# Shaping a minibinder against phosphoglycerate mutase

The target is a protein annotated as phosphoglycerate mutase, a name best known from glycolysis. The site in question is a helical stretch of its surface, together with nearby loops. The binder is a helical miniprotein of 70 residues.

Target sequence: MLLYFVRHGKTEWNEEGRFQGANGDSPLLKEAYADISKLGQVLAPITFDKAFSSDLKRAKDTAQLLMANNHKPQVITETKALREWALGKLEGQKISLVEAIYPSQMQAFRQNLGIFRPHLFEAESVFQATHRLETFLKENLSLHEKHVLLVGHGAHLTASIRHLLGYEPARLRASGGLDNASLTILETDDLRHYKLLSWNDTSHYKS

Starting binder: SSEAARKRKRRAILALLREQRRLQGGSDDDEEEDEAVMAAADKLLGSSGVDFDELLEDQRAHISVLAASV

The predicted pose of the binder on its target:
């Protein structure tokens, strides 16, 4: 089974350097539609057995555009399990301002989730964020699927995919994250052990 | 009063912010940045004194790292 993870296209709040989270939202940029369409052309010959997206508009719109380019489009099932990290009080704030206020904790959130203290922000814990994807996959896939599309968000997918690969909390985000409209591919035969085939592939829109 | 407590919290945050800027080689006098940071801090701080103490601890830890790198 191959799992195709896509981070939603670039949004206004991404460009402004703002936290979006599970309750904040902003529209896709005009340039994001072109990048997503290029990814959709790469994915077009793949017949997906199942397609999932976050129920947040930026992810849903990305998933719909990918399927509009597909030779055999699938119905997209929306799920809260693919939502961005619930960031509580951080949502809508400029990242640079929060980094001036909580420099050590923002470094922890970016690079070492082992020392991140989510209660300061009323944010989702590392355990909650990573386990909702793992649980969702086990409850919604039966191992008969060959190709599964999953469209989600940067912080959540980065940590959750590395959790599936067996990384400890301190390493989940230490080596960087996922670009907007990037493609990450995992392989699994049992929904317990995962092999990384491709990480953060942007070759469809970057030269 | 809660107004007086809020005013003391604002002064403490600004003092540490200005120290961070000084240690990074920047101007410690930036009224526009100070206003933006304080507006954001007001939204982040809850009613609990624990939130404020943890904010100060985070900033002081960062200042210690900056001072050690000089």
């Amino acid at each position: 089974m191959l799992l195709y993870f896509v981070r939603h296209g670039k949004t206004e709040w991404n460009e402004e350097g703002r936290f979006q989270g599970a309750n904040g939202d902003s529209p896709l940029l005009k340039e994001a539609y072109a990048d997503i369409s290029k990814l959709g052309q790469v994915l077009a010959p793949i017949t997906f057995d199942k397609a999932f997206s976050s129920d947040l508009k930026r992810a849903k719109d990305t998933a719909q555009l990918l399927m509009a380019n597909n030779h055999k489009p699938q119905v997209i099932t929306e799920t809260k399990a693919l939502r961005e990290w619930a960031l509580g009080k951080l949502e809508g704030q400029k990242i640079s301002l929060v980094e001036a206020i909580y420099p050590s904790q923002m470094q922890a959130f970016r690079q070492n989730l082992g020392i991140f203290r989510p209660h300061l922000f009323e944010a989702e814990s590392v355990f909650q964020a990573t386990h909702r994807l793992e649980t969702f996959l086990k409850e919604n896939l039966s191992l008969h699927e060959k190709h599964v599309l999953l469209v989600g968000h940067g912080a959540h997918l980065t940590a959750s995919i590395r959790h599936l690969l067996g990384y400890e909390p301190a390493r989940l985000r230490a080596s960087g994250g996922l670009d907007n409209a990037s493609l990450t591919i995992l392989e699994t035969d049992d929904l317990r052990h995962y092999k990384l085939l491709s990480w953060n592939d942007t070759s469809h829109y970057k030269s | 009063s809660s107004e007086a407590a809020r005013k003391r919290k604002r002064r403490a945050i600004l003092a540490l912010l200005r120290e961070q800027r000084r240690l990074q080689g920047g101007s410690d006098d930036d009224e526009e940045e100070d206003e933006a940071v304080m507006a954001a801090a007001d939204k982040l701080l809850g009613s609990s004194g624990v939130d404020f103490d943890e904010l100060l601890e985070d900033q002081r830890a960062h200042i210690s790292v900056l001072a050690a790198s000089v």

The target's Leu97, Ala100, Ile101 and Pro103 form a nonpolar strip that ends at the polar Ser104 and Gln105. Its Lys89, Tyr102, Arg117 and Leu120 lie close by. The binder meets this surface mainly through its second and third helices.

Every structure here is a computer prediction, and every effect on binding is judged from those models, with nothing measured. Each variant is built on, and compared with, the best design so far, called the template. Swaps are always in the binder.

## Helices 2 and 3 across the site

Phenylalanine in place of Glu33, in helix 2, is predicted to stabilize the complex. The glutamate has no lasting contact with the target, whereas the ring rests on the target's Leu97 and Ala100. The binder's Leu17 and Val37 also gain contact with Ala100, while its Leu44 loses the target's Val98. Covering more of the nonpolar strip probably accounts for the gain, and this variant becomes the template.

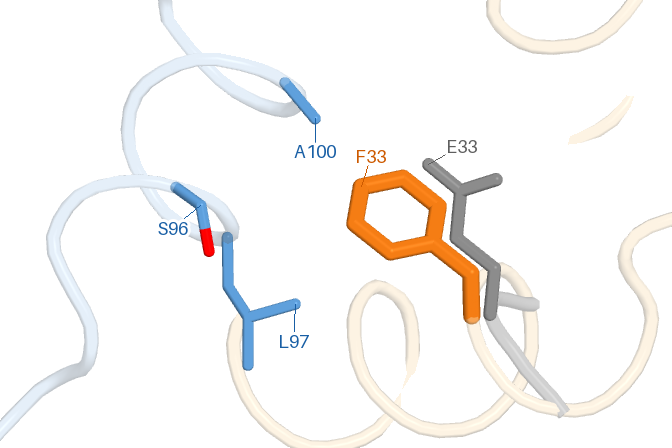
Phenylalanine in place of Glu33 near target Ser96, Leu97 and Ala100, with the old side chain gray, the new one orange and target residues blue. Dashes in these pictures mark polar contacts in a single prediction; some don't hold up in repeat predictions, and the text doesn't count them.

Tyrosine in place of Glu54, in helix 3, makes a far poorer predicted binder. The glutamate forms a salt bridge with the target's Arg117 and lies against its Leu120. With tyrosine, the binder cannot be placed reliably on the target, so there are no new contacts to read. A broad, rigid ring may fit badly here. The template keeps Glu54.

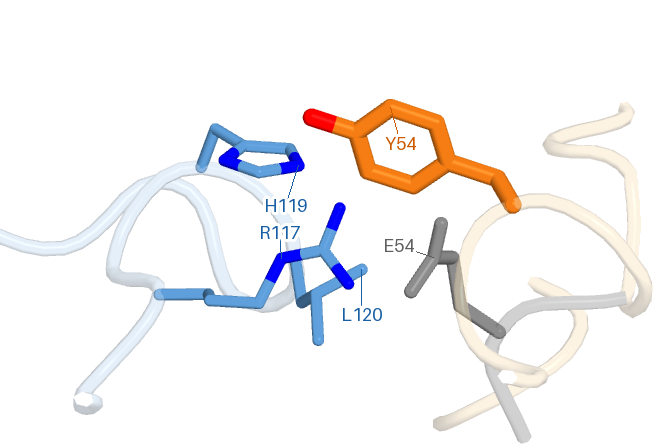
Tyrosine in place of Glu54, laid onto the template's pose, with target Arg117, His119 and Leu120.

One variant combines histidine in place of Gln20, valine in place of Ala40, serine in place of His62 and arginine in place of Ala67. The predicted effect is positive. In helix 2, Val40 keeps the alanine's contact with the target's Leu97 and also reaches its Gln93 and Ile101. In helix 3, Ser62 stays against the target's Pro103 and adds a hydrogen bond from its own backbone to the target's Ser104. His20 only grazes the target, as the glutamine did, and position 67 makes no stable contact before or after.

Fuller nonpolar packing and the added hydrogen bond are both plausible contributors, but no single swap can be credited. All four enter the template.

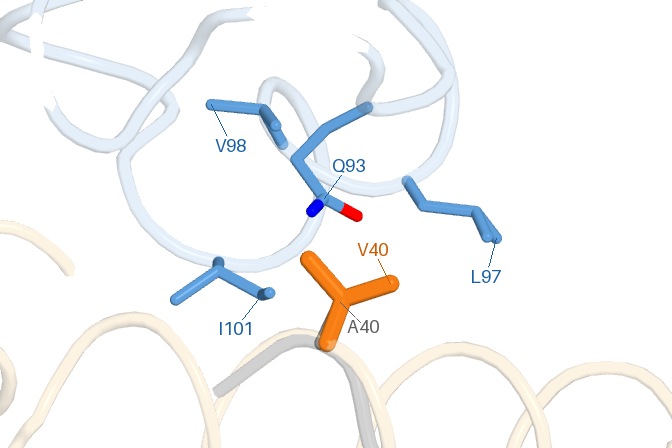
Valine in place of Ala40, with target Gln93, Leu97, Val98 and Ile101.

Glutamine in place of Ser62 is disfavored by the calculation. It still touches the target's Pro103, but the backbone hydrogen bond to the target's Ser104 disappears. A larger side chain may keep this part of helix 3 from settling close to the target. Serine stays.

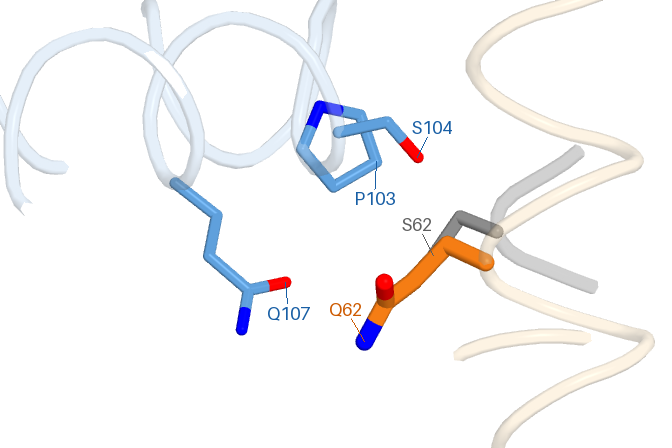
Glutamine in place of Ser62, with target Pro103, Ser104 and Gln107.

## Along helix 3

With leucine in place of Asp51, the design is a better predicted binder. The aspartate forms a salt bridge with the target's Lys89 in the starting design, but in the current template it merely brushes that lysine and the target's Tyr102. Leucine instead leans on the target's Leu120. A charge doing little work seems to have been traded for useful hydrophobic contact, and Leu51 is carried forward.

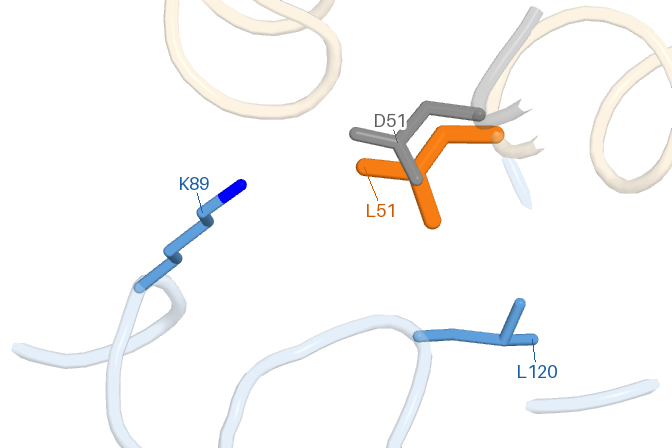
Leucine in place of Asp51, with target Lys89 and Leu120.

Tyrosine in place of Gln59 is predicted to diminish binding sharply. The glutamine lies against the target's Pro103 and hydrogen-bonds to the backbone of its Ala100 and Ile101. Tyrosine keeps the Pro103 contact and the bond to Ala100, but touches Ile101 without bonding to it. Next door, the binder's Asp58 loses its contacts with the target's Tyr102 and Gln105, including a hydrogen bond to the Gln105 backbone. The ring apparently disturbs a polar network that the slimmer amide suits, so Gln59 remains.

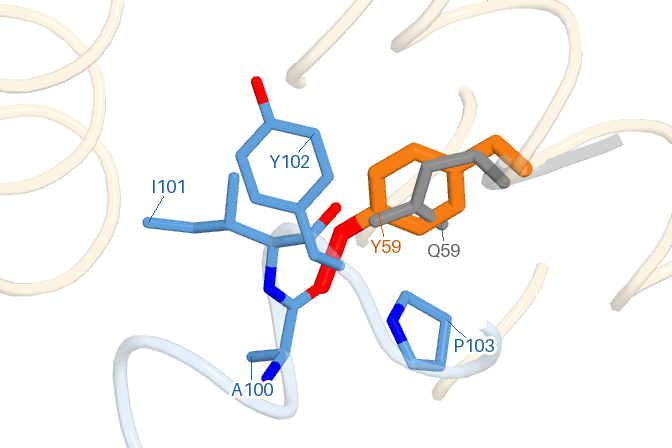
Tyrosine in place of Gln59, with target Ala100, Ile101, Tyr102 and Pro103.

Another variant has threonine in place of Val37, glutamate in place of Ala41, leucine in place of Glu57 and proline in place of Asp58. The calculation strongly disfavors it. In the template, Val37 and Ala41 of helix 2 cover the target's Ile101, and Glu57 pairs with the target's Arg117. Asp58 hydrogen-bonds to the backbone of the target's Ser104 and Gln105.

The variant yields no trustworthy binding arrangement. Polar groups against an isoleucine, a lost charge pair and a helix-breaking proline could each do harm, and their effects cannot be separated. None of these swaps is kept.

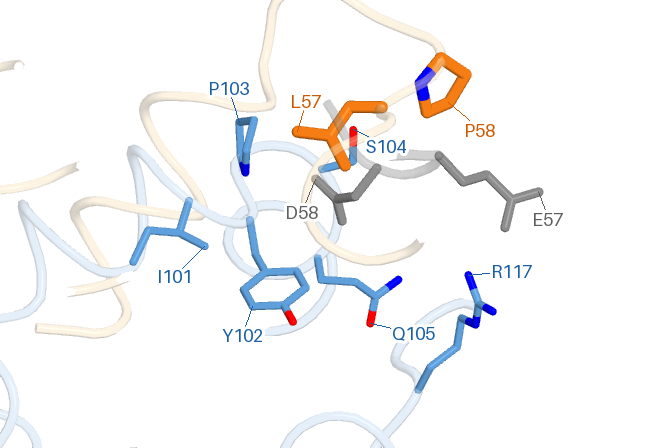
Proline in place of Asp58 and leucine in place of Glu57, laid onto the template's pose, with target Ile101 through Gln105 and Arg117.

Methionine in place of Leu55 leaves predicted binding about the same. Both side chains rest on the target's Ile101 and Tyr102, which suggests that either medium-sized nonpolar residue can fill this space. The template retains leucine.

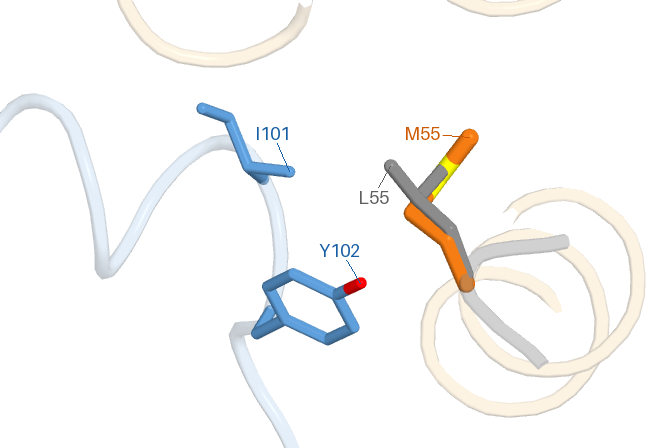
Methionine in place of Leu55, with target Ile101 and Tyr102.

For lysine in place of Glu54, the predicted effect is roughly neutral. The swap gives up the salt bridge to the target's Arg117 and a hydrogen bond to its His119, and it puts like charges close together. Only the contact with the target's Leu120 survives. Since lysine is tolerated and tyrosine is not, a slender, flexible shape may matter more here than charge. A salt bridge in a model can be worth less than it looks. Glu54 stays in the template.

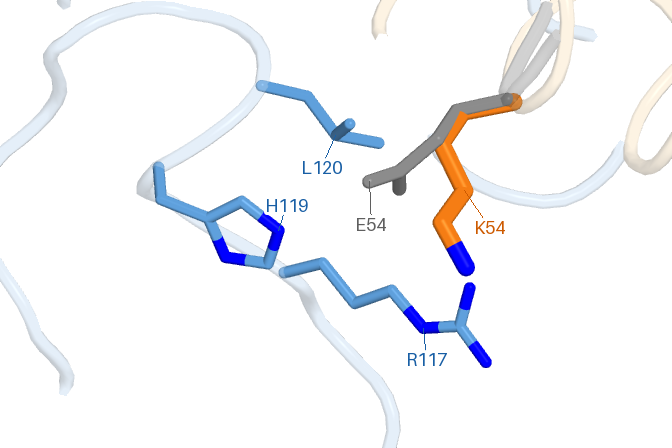
Lysine in place of Glu54, with target Arg117, His119 and Leu120.

Valine in place of Phe33, valine in place of Leu51, tyrosine in place of Leu55 and lysine in place of Asp58 are together predicted to destabilize the complex severely. No dependable model of the bound state emerges. The valines shorten side chains that reach the target's Leu97, Ala100 and Leu120. Tyrosine adds bulk beside the target's Ile101, and lysine cannot accept backbone hydrogen bonds as aspartate does. Any of these could be responsible, and the whole set is dropped.

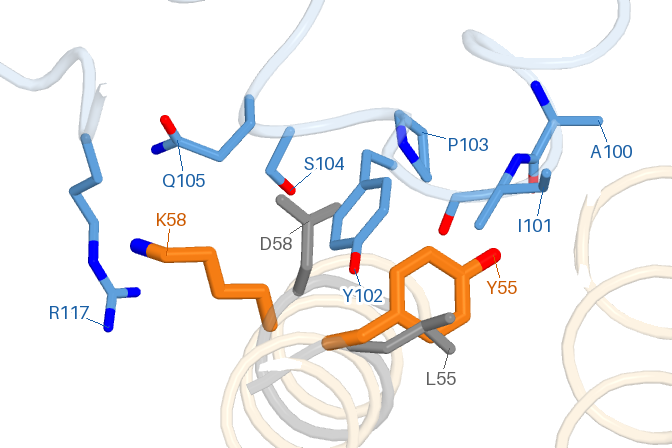
Lysine in place of Asp58 and tyrosine in place of Leu55, laid onto the template's pose, with target Ala100 through Gln105 and Arg117.

Isoleucine in place of Leu51 gives a poorer predicted binder. Both residues touch the target's Leu120, so the contacts do not explain the difference. Isoleucine branches nearer the backbone, which may suit the helix or the local fit less well. Leucine is retained.

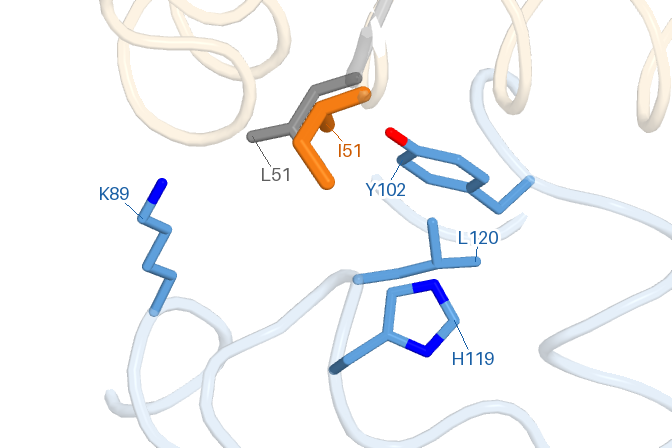
Isoleucine in place of Leu51, with target Lys89, Tyr102, His119 and Leu120.

## Helix 1 and the Ser104 side of the site

Arginine in place of Lys9, in helix 1, is predicted to boost binding. Neither residue makes a persistent contact with the target, so the interface offers no explanation. An effect on the binder's own fold is possible but unproven. Arg9 joins the template.

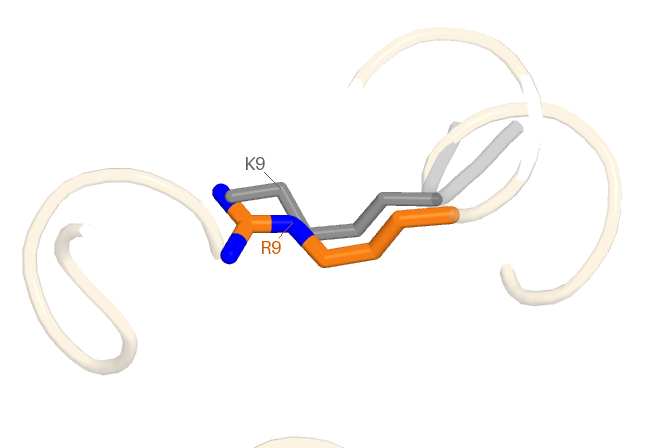
Arginine in place of Lys9, with no target residue near enough to be drawn.

The predicted effect of valine in place of Ser62 is strongly negative. In this template the serine's only steady contact is the target's Pro103, and valine touches both that proline and the target's Ser104. However, the binder's Asp58 loses the hydrogen bond from its backbone to Ser104, along with its packing against the target's Gln105. As with glutamine, a larger residue at position 62 seems to gain less than it disturbs. The template keeps serine.

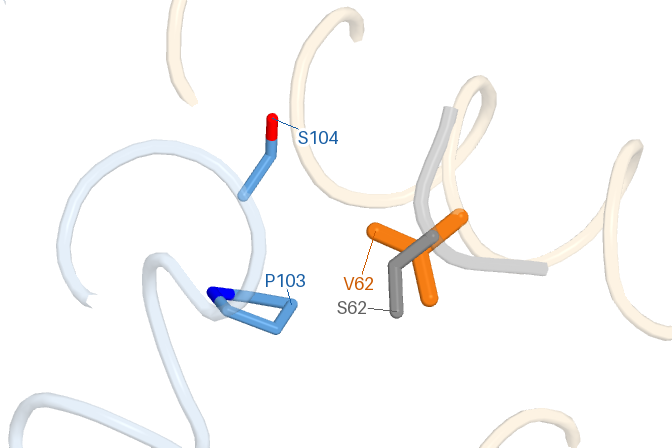
Valine in place of Ser62, with target Pro103 and Ser104.

Aspartate in place of Ala61, in helix 3, makes little difference to the calculation. Both residues only skim the target's Ser104, so the added charge probably stays in solvent. Alanine remains.

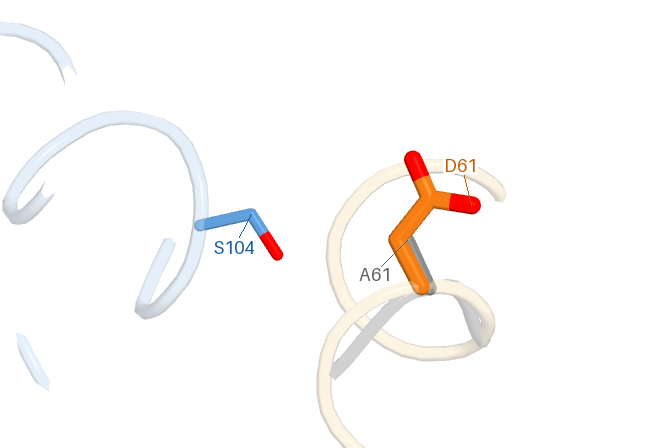
Aspartate in place of Ala61, with target Ser104.

A variant with aspartate in place of Phe33, lysine in place of Glu57, tyrosine in place of Asp58 and leucine in place of Ala61 is a much poorer predicted binder. Its position on the target is too uncertain to interpret. Judging from the template, it puts a charge by the target's nonpolar Leu97 and Ala100, reverses the charge facing the target's Arg117, and removes the carboxylate that engages the target's backbone. Position 61 has little contact to lose.

The template is unchanged. All three variants that replace Asp58 fare very badly, but each carries other swaps, so the evidence for that residue is indirect.

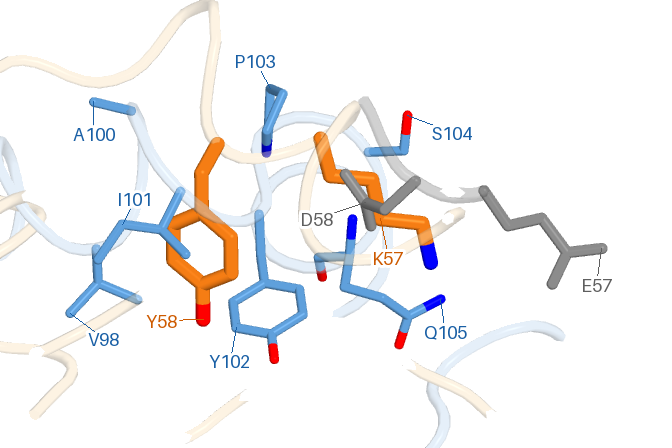
Tyrosine in place of Asp58 and lysine in place of Glu57, laid onto the template's pose, with target Val98 and Ala100 through Gln105.

## Helix 2 and neighboring helix 1

Asparagine in place of Leu44, in helix 2, is predicted to destabilize the complex greatly. The leucine nestles among the target's Lys89, Leu90 and Tyr102, while its backbone hydrogen-bonds to Lys89. Asparagine keeps the Lys89 interactions and gains a hydrogen bond to Tyr102, but no longer lies snugly against Leu90 or Tyr102. The new bond apparently cannot repay the lost hydrophobic packing. Leu44 is kept.

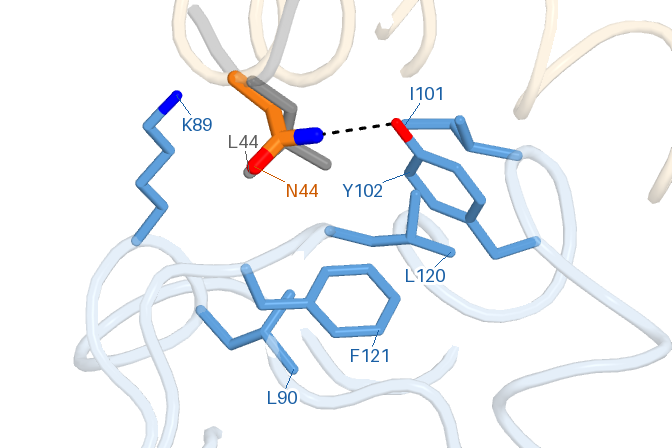
Asparagine in place of Leu44, with target Lys89, Leu90, Ile101, Tyr102, Leu120 and Phe121.

Leucine in place of Ala41 is heavily disfavored by the calculation. Either residue touches the target's Ile101, but the surroundings shift. Helix 3 gains contacts with the target's Tyr102 and Pro103. Along helix 2, Phe33, Val40 and Leu44 lose the target's Ala100, Gln93 and Leu90, respectively. Leucine probably acts as a wedge where there is room only for a small side chain, and alanine stays.

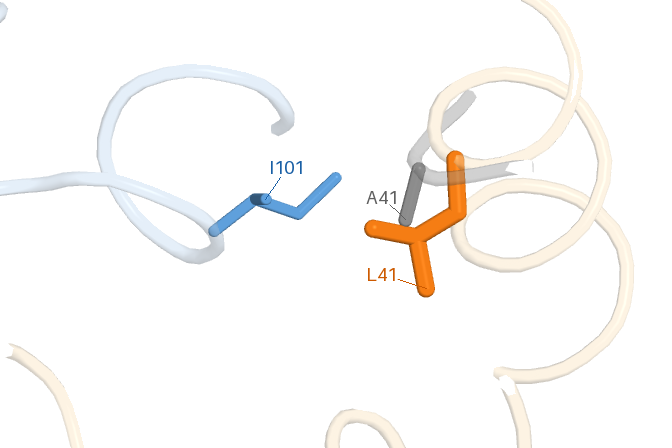
Leucine in place of Ala41, with target Ile101.

Serine in place of His20, in helix 1, has no appreciable predicted effect. The histidine only grazes the target's Pro103, and serine makes no lasting contact, so this position seems to contribute little. The template keeps His20.

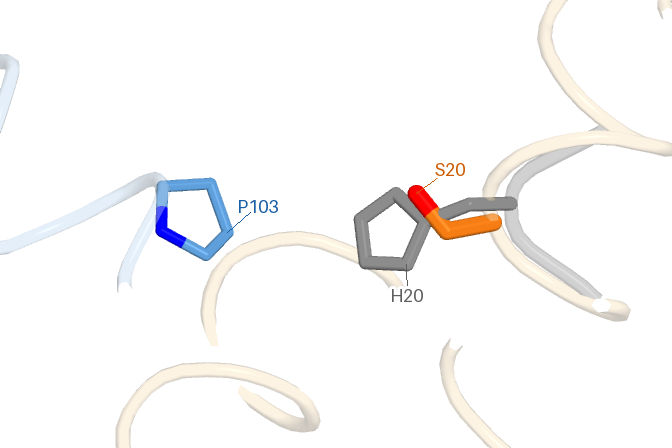
Serine in place of His20, with target Pro103.

## The resulting interface

The best design overall is the template that gained Arg9. It also carries His20, Phe33, Val40, Leu51, Ser62 and Arg67. It is a far better predicted binder than the starting design, and its interface is modelled with confidence.

Final binder: SSEAARKRRRRAILALLREHRRLQGGSDDDEEFDEAVMAVADKLLGSSGVLFDELLEDQRASISVLRASV

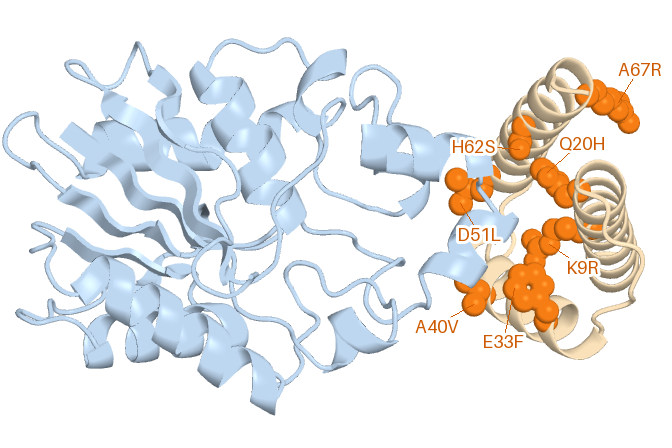
The whole final complex, with the target pale blue, the binder pale orange and side chains that differ from the start as orange spheres.

## What this target wants

The predictions favor a nonpolar face on helix 2 over the target's Leu97, Ala100 and Ile101. On the binder, that means phenylalanine at 33, supported by valines at 37 and 40, small alanine at 41, and leucine at 44 against the target's Leu90 and Tyr102. On helix 3, they favor leucine at 51 against the target's Leu120, and accept leucine or methionine at 55.

Further along, the models favor compact polar residues: Asp58 and Gln59 to hydrogen-bond with the target's backbone, and small Ser62 beside the target's Pro103. The binder's Glu54 and Glu57 pair with the target's Arg117, although the charge at 54 appears dispensable. Binder positions 20 and 61 tolerate the swaps tried there alone, and arginine at 9 is favored for reasons the contacts do not reveal.

The calculations advise against extra bulk at binder positions 41 and 62, tyrosine at 54 or 59, isoleucine at 51 and a polar residue such as asparagine at 44. Above all, they disfavor gaining one contact at the cost of the packing and hydrogen bonds around it.